The target is a nematode protein containing a sorting nexin/Vps5-like C-terminal domain, of which this sequence may be just one domain: MQDLLYRRLRCLANYEAANKNLERARGRNKDIQKAETEQQEACKKFEDISALAKTELKDLKKRRVLAFKKNLADLADLEIKHAKV

The starting binder is a 120-residue nanobody: QVQLVESGGGLVQPGGSLRLSCAASGFTLSDYTMSWVRQAPGEGFEWVSSIFSNGMTRDGDSAKGRFTTSRDDAKNTLYLQMSNLQPEDTGVYYCATVTRDSSGYEELSWGQGTQVTVSS

Co-folded model of the target and the binder:
Amino acid sequence: MQDLLYRRLRCLANYEAANKNLERARGRNKDIQKAETEQQEACKKFEDISALAKTELKDLKKRRVLAFKKNLADLADLEIKHAKV
Amino acid sequence: QVQLVESGGGLVQPGGSLRLSCAASGFTLSDYTMSWVRQAPGEGFEWVSSIFSNGMTRDGDSAKGRFTTSRDDAKNTLYLQMSNLQPEDTGVYYCATVTRDSSGYEELSWGQGTQVTVSS
């Protein structure tokens, strides 16, 4: 699995953990503001990595097309070399 | 041990619908954020959607308005309802999660995937 996908899934898991911690803080009526800050930070990290992943997916699609064209050119050159035997 | 098994894929015509299933074992899936991801032939992985333990969902751009993620906690099973499928939705669909053990070690788990093919 791609590194950016793993980071995005991990950010989602961290956001889940922050939401649970906020629920617990509200239940004991203690440390609520700290838990709210941590939840907001986790949400922002997920949003930031999601924007980066979107850009990288577009770039990967472009690079794959270029690599495919190069691989076809390299295969044709190799076949020419073998035909000169 | 943690296992995820996807099923429900198949061949459909454009505009068609499918419901994918992901049976989880070795953990209670409603305690974790569960995600659907996909990989089209010759492309990288794309995040499709996620569902949190509280039932809220987050959708990727490709899923908005067409796909619905849900779960059945009694069956420990995650679902992806897909509608209005198009050829660009063709690919292998995986369910995935990040779990942590008691020592804080993270592990990404996902299944073998299920093939969805949308062909006119």
């Amino acid at each position: 699995m791609q590194d950016l996908l793993y980071r995005r899934l991990r950010c989602l898991a961290n956001y889940e953990a922050a939401n649970k911690n906020l629920e617990r803080a509200r239940g004991r009526n203690k440390d609520i503001q700290k838990a709210e800050t941590e939840q907001q930070e986790a949400c922002k990290k997920f949003e930031d990595i999601s924007a980066l992943a979107k850009t990288e997916l577009k770039d990967l699609k472009k690079r794959r097309v270029l690599a495919f064209k190069k691989n076809l050119a390299d295969l044709a050159d190799l076949e020419i070399k073998h035909a000169k035997v | 041990q943690v296992q995820l098994v996807e099923s429900g894929g198949g061949l459909v015509q454009p505009g068609g619908s499918l419901r994918l299933s992901c049976a989880a074992s070795g953990f209670t899936l409603s305690d974790y954020t569960m995600s659907w991801v996909r990989q089209a032939p010759g492309e990288g992985f794309e995040w499709v959607s996620s569902i949190f333990s509280n039932g809220m969902t987050r959708d990727g751009d490709s899923a908005k308005g067409r796909f619905t993620t849900s779960r059945d906690d009694a069956k420990n099973t995650l679902y992806l309802q897909m509608s209005n499928l198009q050829p660009e939705d063709t690919g292998v669909y995986y369910c995935a999660t990040v779990t942590r053990d008691s020592s804080g070690y993270e592990e990404l788990s996902w299944g073998q995937g299920t093939q969805v093919t949308v062909s006119s």

Residues are numbered sequentially along each chain, without an antibody numbering scheme. Every structure and every change in binding described here comes from computation, not measurement.

The site is mostly helical. On the target, Leu5, Tyr6, Leu9, Leu12, Ala13, Tyr15 and Phe46 offer nonpolar and aromatic surface, while Arg10, Asn14, Glu16 and Lys20 offer charges and hydrogen bonds. The nanobody meets them with all three of its CDR loops, and its framework joins in, with Val37 and Phe45 against the target's Leu5 and Trp47 against Arg8, Leu12 and Phe46. Each mutant is made from, and compared with, the best design so far, which at the outset is the starting nanobody.

## Mutant 1: L108V

The binder's Leu108, in CDR3, packs against the target's Tyr6. With valine in its place, predicted binding is weaker, and the swap is dropped. The mutant has no reliable pose from which to read contacts, but valine is one carbon shorter and may not reach the ring as well.

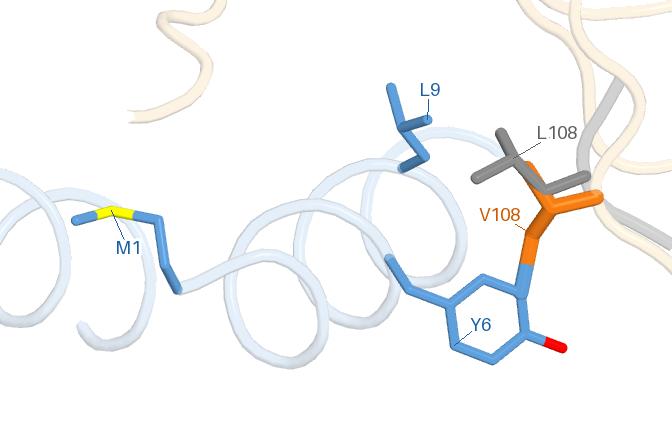
L108V near the target's Met1, Tyr6 and Leu9, with the old side chain in gray, the new one in orange and target residues in blue. Only one of the repeated predictions is pictured each time, with dashes for its possible hydrogen bonds; the text follows the consensus of the predictions, so the two can differ.

## Mutant 2: F52L

In CDR2, Phe52 lies against the target's Leu12, Tyr15 and Glu16. Leucine here weakens predicted binding, so phenylalanine stays. The modelled placement is uncertain. One possibility is that, among these particular neighbors, the smaller side chain leaves too much of the patch uncovered.

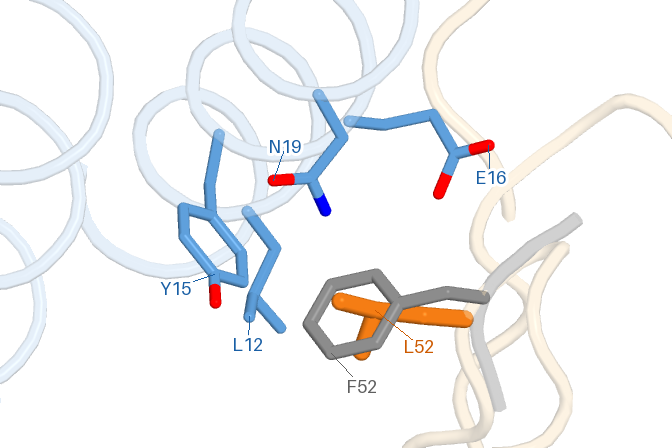
F52L with the target's Leu12, Tyr15, Glu16 and Asn19.

## Mutant 3: F52I, R58D, V98T, R100T

Besides Phe52, these swaps replace Arg58 in CDR2, which hydrogen bonds to the target's Tyr15, and two CDR3 residues: Val98, which packs on the target's Leu9 and Ala13, and Arg100, which hydrogen bonds to its Asn14.

Predicted binding is far weaker, and none is kept. No dependable complex emerges. A hydroxyl beside the nonpolar patch and the loss of two long hydrogen bond donors could all contribute, but their effects cannot be separated.

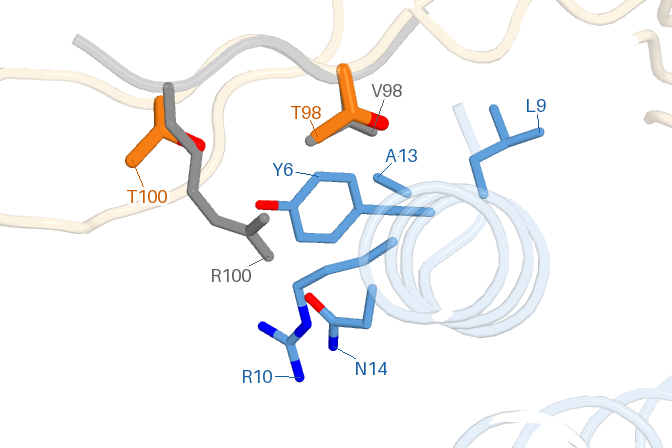
V98T and R100T, laid onto the earlier design's pose, with the target's Tyr6, Leu9, Arg10, Ala13 and Asn14.

## Mutant 4: E106G

Glu106 in CDR3 hydrogen bonds to the target's Tyr6 and lies along its Arg10, forming a salt bridge. The glycine mutant has weaker predicted binding and is set aside. Its position on the target is unresolved, though a residue without a side chain cannot offer the charge pairing that glutamate does.

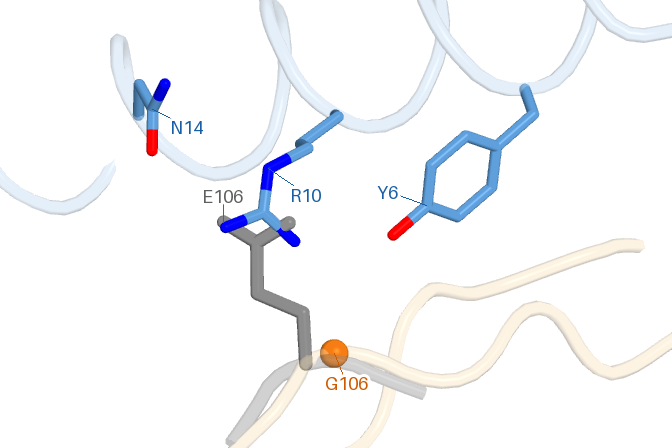
E106G with the target's Tyr6, Arg10 and Asn14.

## Mutant 5: L108H

Histidine now replaces Leu108, the binder residue resting on the target's Tyr6. Predicted binding comes out weaker, and leucine remains. There are no trustworthy contacts to inspect, but a flat, polar ring is plausibly a poorer match for this spot than a branched hydrocarbon.

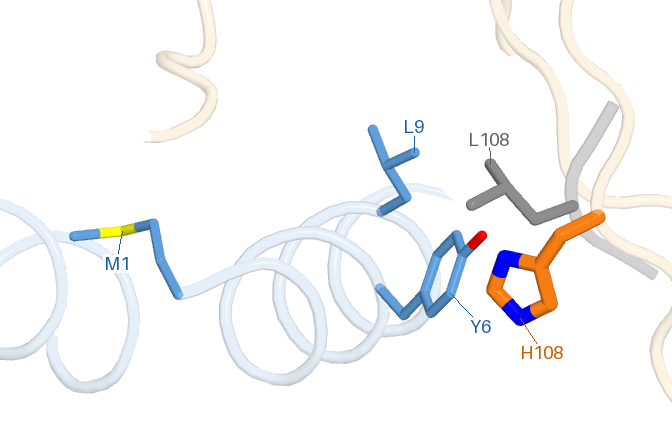
L108H with the target's Met1, Tyr6 and Leu9.

## Mutant 6: T33F, S53R, V98N, R100H

Thr33 in CDR1 and Ser53 in CDR2 both hydrogen bond to the target's Glu16, the serine through backbone as well as side chain. Val98 covers the target's Leu9 and Ala13, and Arg100 reaches its Asn14.

The combination is predicted to bind much more weakly and is discarded, with no clear pose. Two bulky residues may crowd Glu16, and asparagine may suit the nonpolar patch poorly, but no single swap can be blamed.

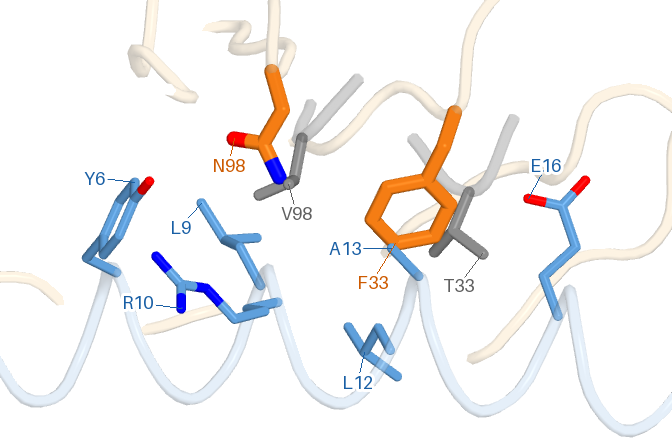
T33F and V98N with the target's Tyr6, Leu9, Arg10, Leu12, Ala13 and Glu16.

## Mutant 7: S53P

Here the only change is to the binder's Ser53, with its two hydrogen bonds to the target's Glu16. Proline makes predicted binding far weaker, so serine is retained. The complex is too uncertain to interpret, but chemistry suggests a reason: proline has neither a hydroxyl nor a backbone NH to donate to a carboxylate, and it may also distort the loop.

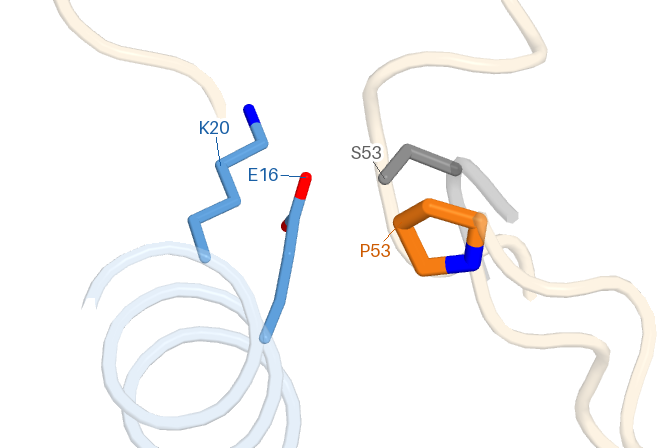
S53P with the target's Glu16 and Lys20.

## Mutant 8: S53Q

The same serine, facing the target's Glu16, becomes glutamine. Predicted binding weakens, and the swap is not adopted. No pose is well supported. Glutamine keeps the backbone NH, which may be why it costs less than proline, but its side-chain donor probably sits too far out to stand in for the hydroxyl.

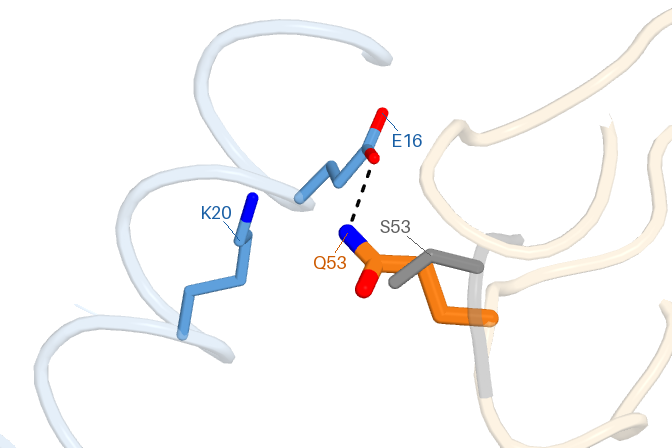
S53Q with the target's Glu16 and Lys20.

## Mutant 9: R100L

The binder's Arg100 hydrogen bonds to the target's Asn14. Changing it to leucine gives weaker predicted binding, and arginine stays. Without a settled pose the cause is open, though a greasy side chain may be ill suited to the polar surroundings of Arg10 and Asn14 on the target.

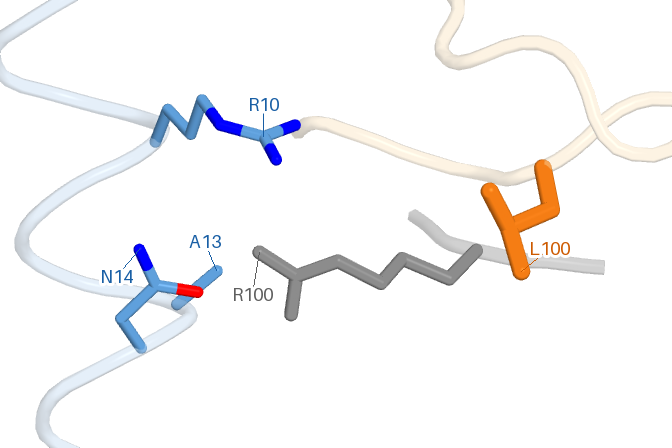
R100L with the target's Arg10, Ala13 and Asn14.

## Mutant 10: L108F

Phenylalanine takes the place of Leu108 opposite the target's Tyr6. The prediction is for weaker binding, so this swap is dropped too. The new contacts cannot be established. Since smaller, more polar and larger residues all lose ground, the position seems to prefer leucine's shape as well as its nonpolar character.

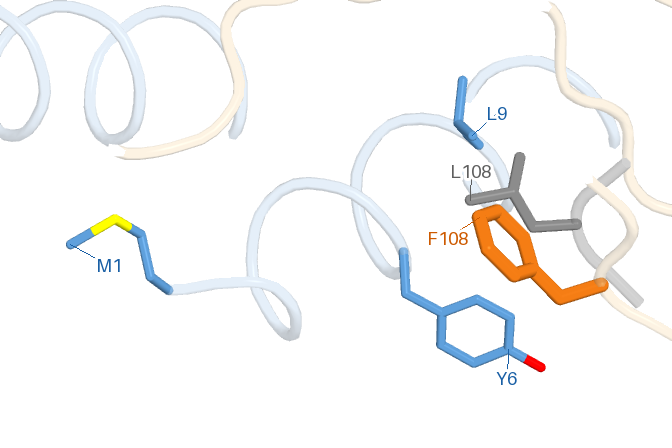
L108F with the target's Met1, Tyr6 and Leu9.

## Mutant 11: D31L, T33Y, S50R, E106Y

In CDR1, the backbone of Asp31 hydrogen bonds to the target's Lys20, and Thr33 bonds to its Glu16. Ser50 in CDR2 only grazes the target's Leu12, while Glu106 engages its Tyr6 and Arg10.

Predicted binding falls sharply, and the set is rejected. The nanobody finds no convincing position. Crowding at 33 and 50 and the missing acid at 106 are all candidate causes.

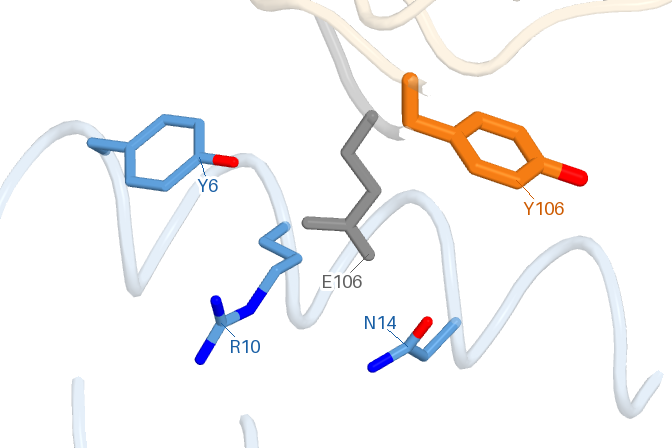
E106Y, laid onto the earlier design's pose, with the target's Tyr6, Arg10 and Asn14.

## Mutant 12: F52G

This swap removes the binder ring that covers the target's Leu12, Tyr15 and Glu16. Binding is predicted to be weaker, and Phe52 stays. The pose is doubtful, but glycine presumably leaves a gap over the helix and makes CDR2 more flexible.

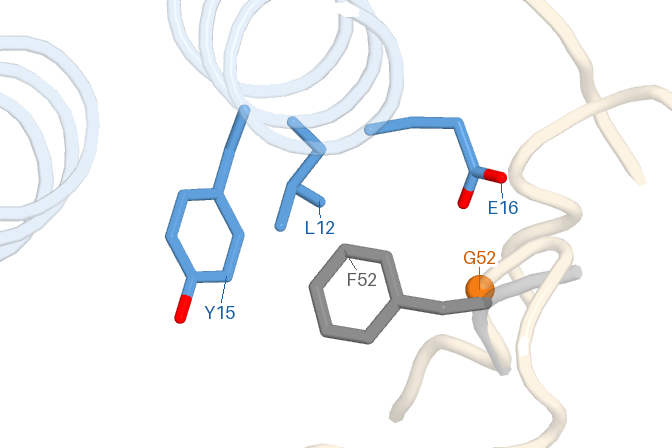
F52G, laid onto the earlier design's pose, with the target's Leu12, Tyr15 and Glu16.

## Mutant 13: E106I

Isoleucine replaces Glu106, the partner of the target's Tyr6 and Arg10. The result is weaker predicted binding, so glutamate is kept. No firm contacts are available. Isoleucine could supply packing but no charge or side-chain hydrogen bond, which, together with the glycine result, suggests that the carboxylate matters.

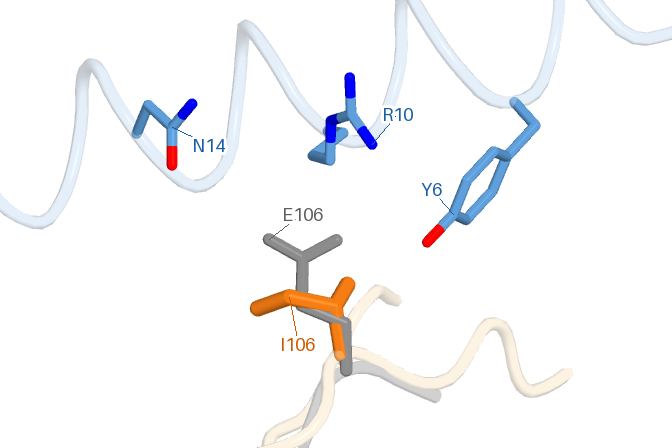
E106I, laid onto the earlier design's pose, with the target's Tyr6, Arg10 and Asn14.

## Mutant 14: D31T, T33A, R58P, A96P

The binder's Asp31, Thr33 and Arg58 hydrogen bond to the target's Lys20, Glu16 and Tyr15 respectively, the first through its backbone. Ala96, at the base of CDR3, makes only marginal contact with the target's Leu9.

Predicted binding is stronger, and this mutant becomes the best design so far. Thr31 preserves the backbone bond to Lys20. Ala33 packs on Leu12 and Glu16, Pro58 on Phe46, and Pro96 on Leu9. The binder's Ser50 also settles against Leu12, while its Trp47 loses that contact.

Two hydrogen bonds have thus given way to compact nonpolar packing, which plausibly suits this leucine-rich face, and the prolines may stiffen the loops. The gain belongs to the four swaps as a group.

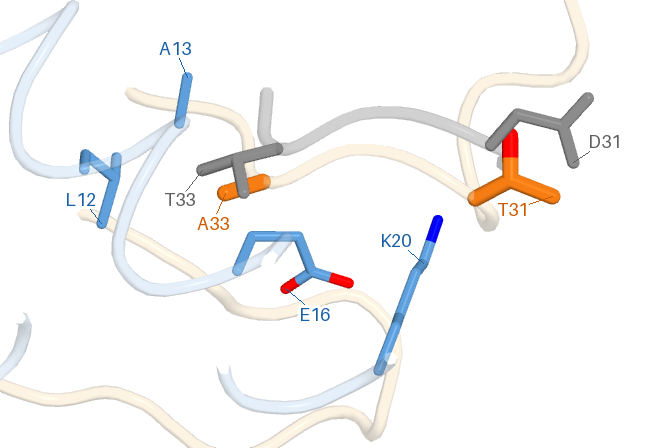
T33A and D31T with the target's Leu12, Ala13, Glu16 and Lys20.

## Mutant 15: F52L

In the new background, the binder's Phe52 still contacts the target's Leu12, Tyr15 and Glu16. This time leucine strengthens predicted binding and is carried forward. Leu52 packs on Tyr15 and Glu16 but not Leu12, and the binder's Arg100 now lies near the like charge of the target's Arg10.

These contacts do not themselves explain the gain. Perhaps, with Ala33 and Ser50 covering Leu12, the large ring is no longer needed. The same swap has the opposite effect in mutant 2, so its value depends on the rest of the binder.

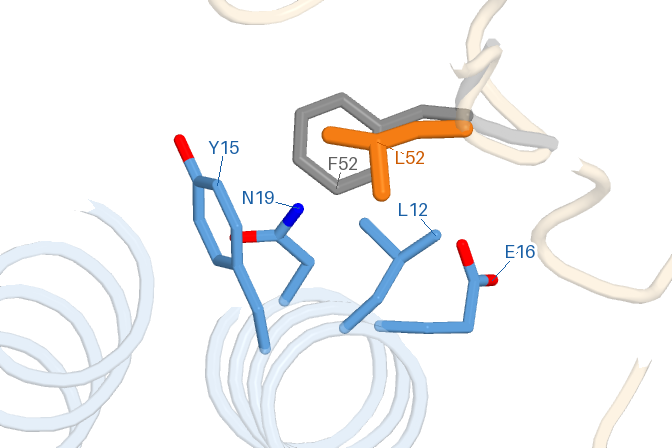
F52L with the target's Leu12, Tyr15, Glu16 and Asn19.

## Mutant 16: S35T

Ser35, at the end of CDR1, just brushes the target's Leu9 and Leu12. Stronger binding is predicted with threonine, which joins the best design so far. Thr35 packs on Leu9, and the binder's Trp47 regains Leu12 and packs against Phe46. The added methyl group probably fills a small gap without giving up the hydroxyl.

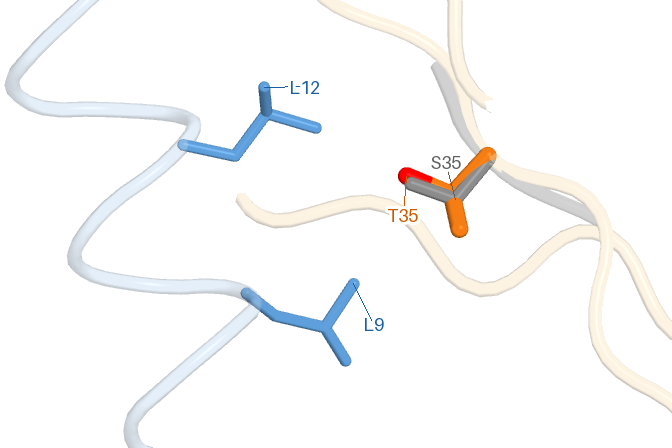
S35T with the target's Leu9 and Leu12.

## Mutant 17: R100S

The binder's Arg100 hydrogen bonds to the target's Asn14 while sitting close to its positively charged Arg10. Serine leaves predicted binding about the same, and the swap is not taken up. Ser100 makes no persistent contact, and the binder's Glu106 loses its hydrogen bond to Tyr6 and its packing on Arg10. Relief from charge repulsion may offset these losses.

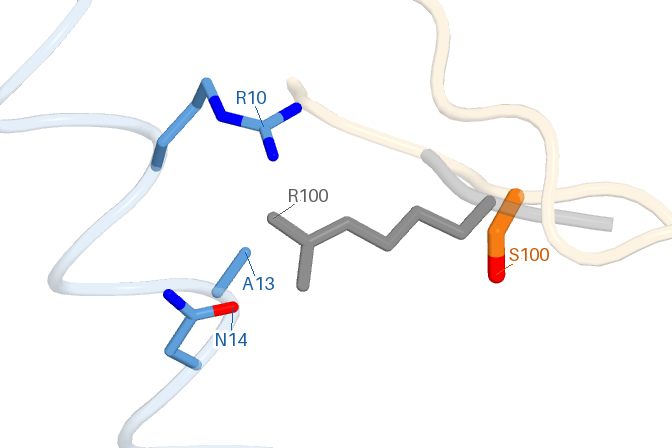
R100S with the target's Arg10, Ala13 and Asn14.

## Mutant 18: S50L, L52R, R100E, E106S

In CDR2, Ser50 packs on the target's Leu12, and Leu52 on its Tyr15 and Glu16. In CDR3, Arg100 bonds to the target's Asn14 near Arg10, and Glu106 holds Tyr6 and Arg10.

Far weaker predicted binding rules this set out, and no credible pose remains. Although Arg52 and Glu100 would bring opposite charges near Glu16 and Arg10, that possible benefit may be outweighed by crowding in CDR2 or by losing the salt bridge at 106.

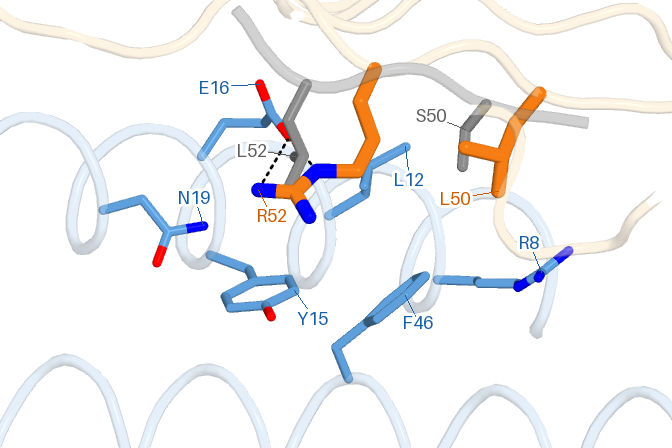
L52R and S50L with the target's Arg8, Leu12, Tyr15, Glu16, Asn19 and Phe46.

## Mutant 19: S50V, L52G, S53G, P96A

The binder's Ser50 and Pro96 pack on the target's Leu12 and Leu9 respectively. Leu52 rests on its Tyr15 and Glu16, and Ser53 hydrogen bonds to Glu16.

Predicted binding is much weaker, and none of the swaps is kept. The binding geometry is undetermined. Adjacent glycines may strip CDR2 of both contacts and rigidity, though the other two swaps could share responsibility.

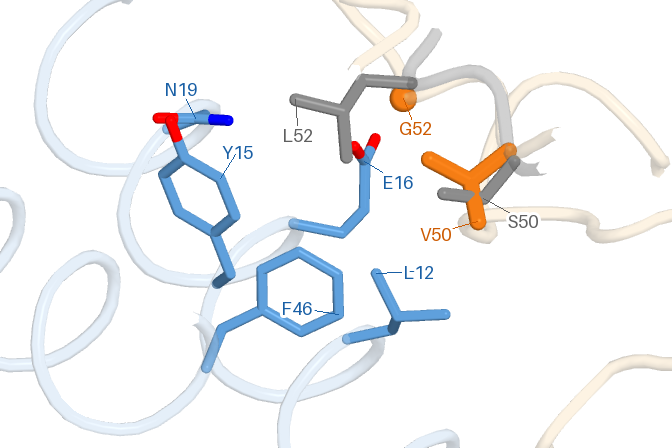
L52G and S50V with the target's Leu12, Tyr15, Glu16, Asn19 and Phe46.

## The final design

The best design overall is mutant 16, carrying D31T, T33A, S35T, F52L, R58P and A96P: QVQLVESGGGLVQPGGSLRLSCAASGFTLSTYAMTWVRQAPGEGFEWVSSILSNGMTPDGDSAKGRFTTSRDDAKNTLYLQMSNLQPEDTGVYYCPTVTRDSSGYEELSWGQGTQVTVSS

Its predicted binding is far stronger than that of the starting nanobody, although confidence in the modelled interface is only moderate.

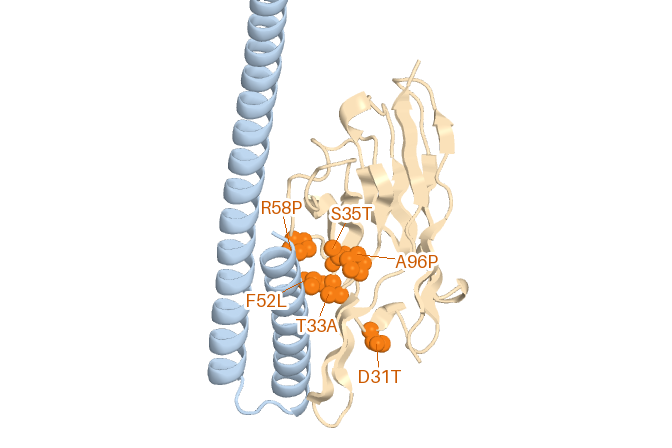
The whole final complex, with the target in pale blue, the binder in pale orange and side chains that differ from the start as orange spheres.

## What this target wants from a binder

The predictions favor compact side chains over the target's Leu9, Leu12 and Ala13, supplied by the binder's Ala33, Thr35, Ser50, Pro96 and Val98. Of these, only Thr35 is supported by a single swap. Nearby, the binder's Leu52 and Pro58 cover the target's Tyr15, with leucine preferred at 52 only once mutant 14's swaps are present. The framework adds broad nonpolar contact through Phe45, Trp47 and Trp110, and its Glu43 pairs with the target's Arg64, though none of these positions is varied.

Around that core, the predictions favor serine at binder position 53 to hydrogen bond with the target's Glu16, glutamate at 106 for its Arg10 and Tyr6, and leucine at 108 against Tyr6. Position 31 reaches the target's Lys20 through its backbone, with either aspartate or threonine. At 100, the polar arginine and serine fare alike, while leucine does worse in the starting background.

The predictions argue against proline or glutamine at 53, glycine at 52, removing the acid at 106, and valine, histidine or phenylalanine at 108. Bulky residues at 33 or 50 and polar ones at 98 also look unpromising, although they appear only alongside other swaps.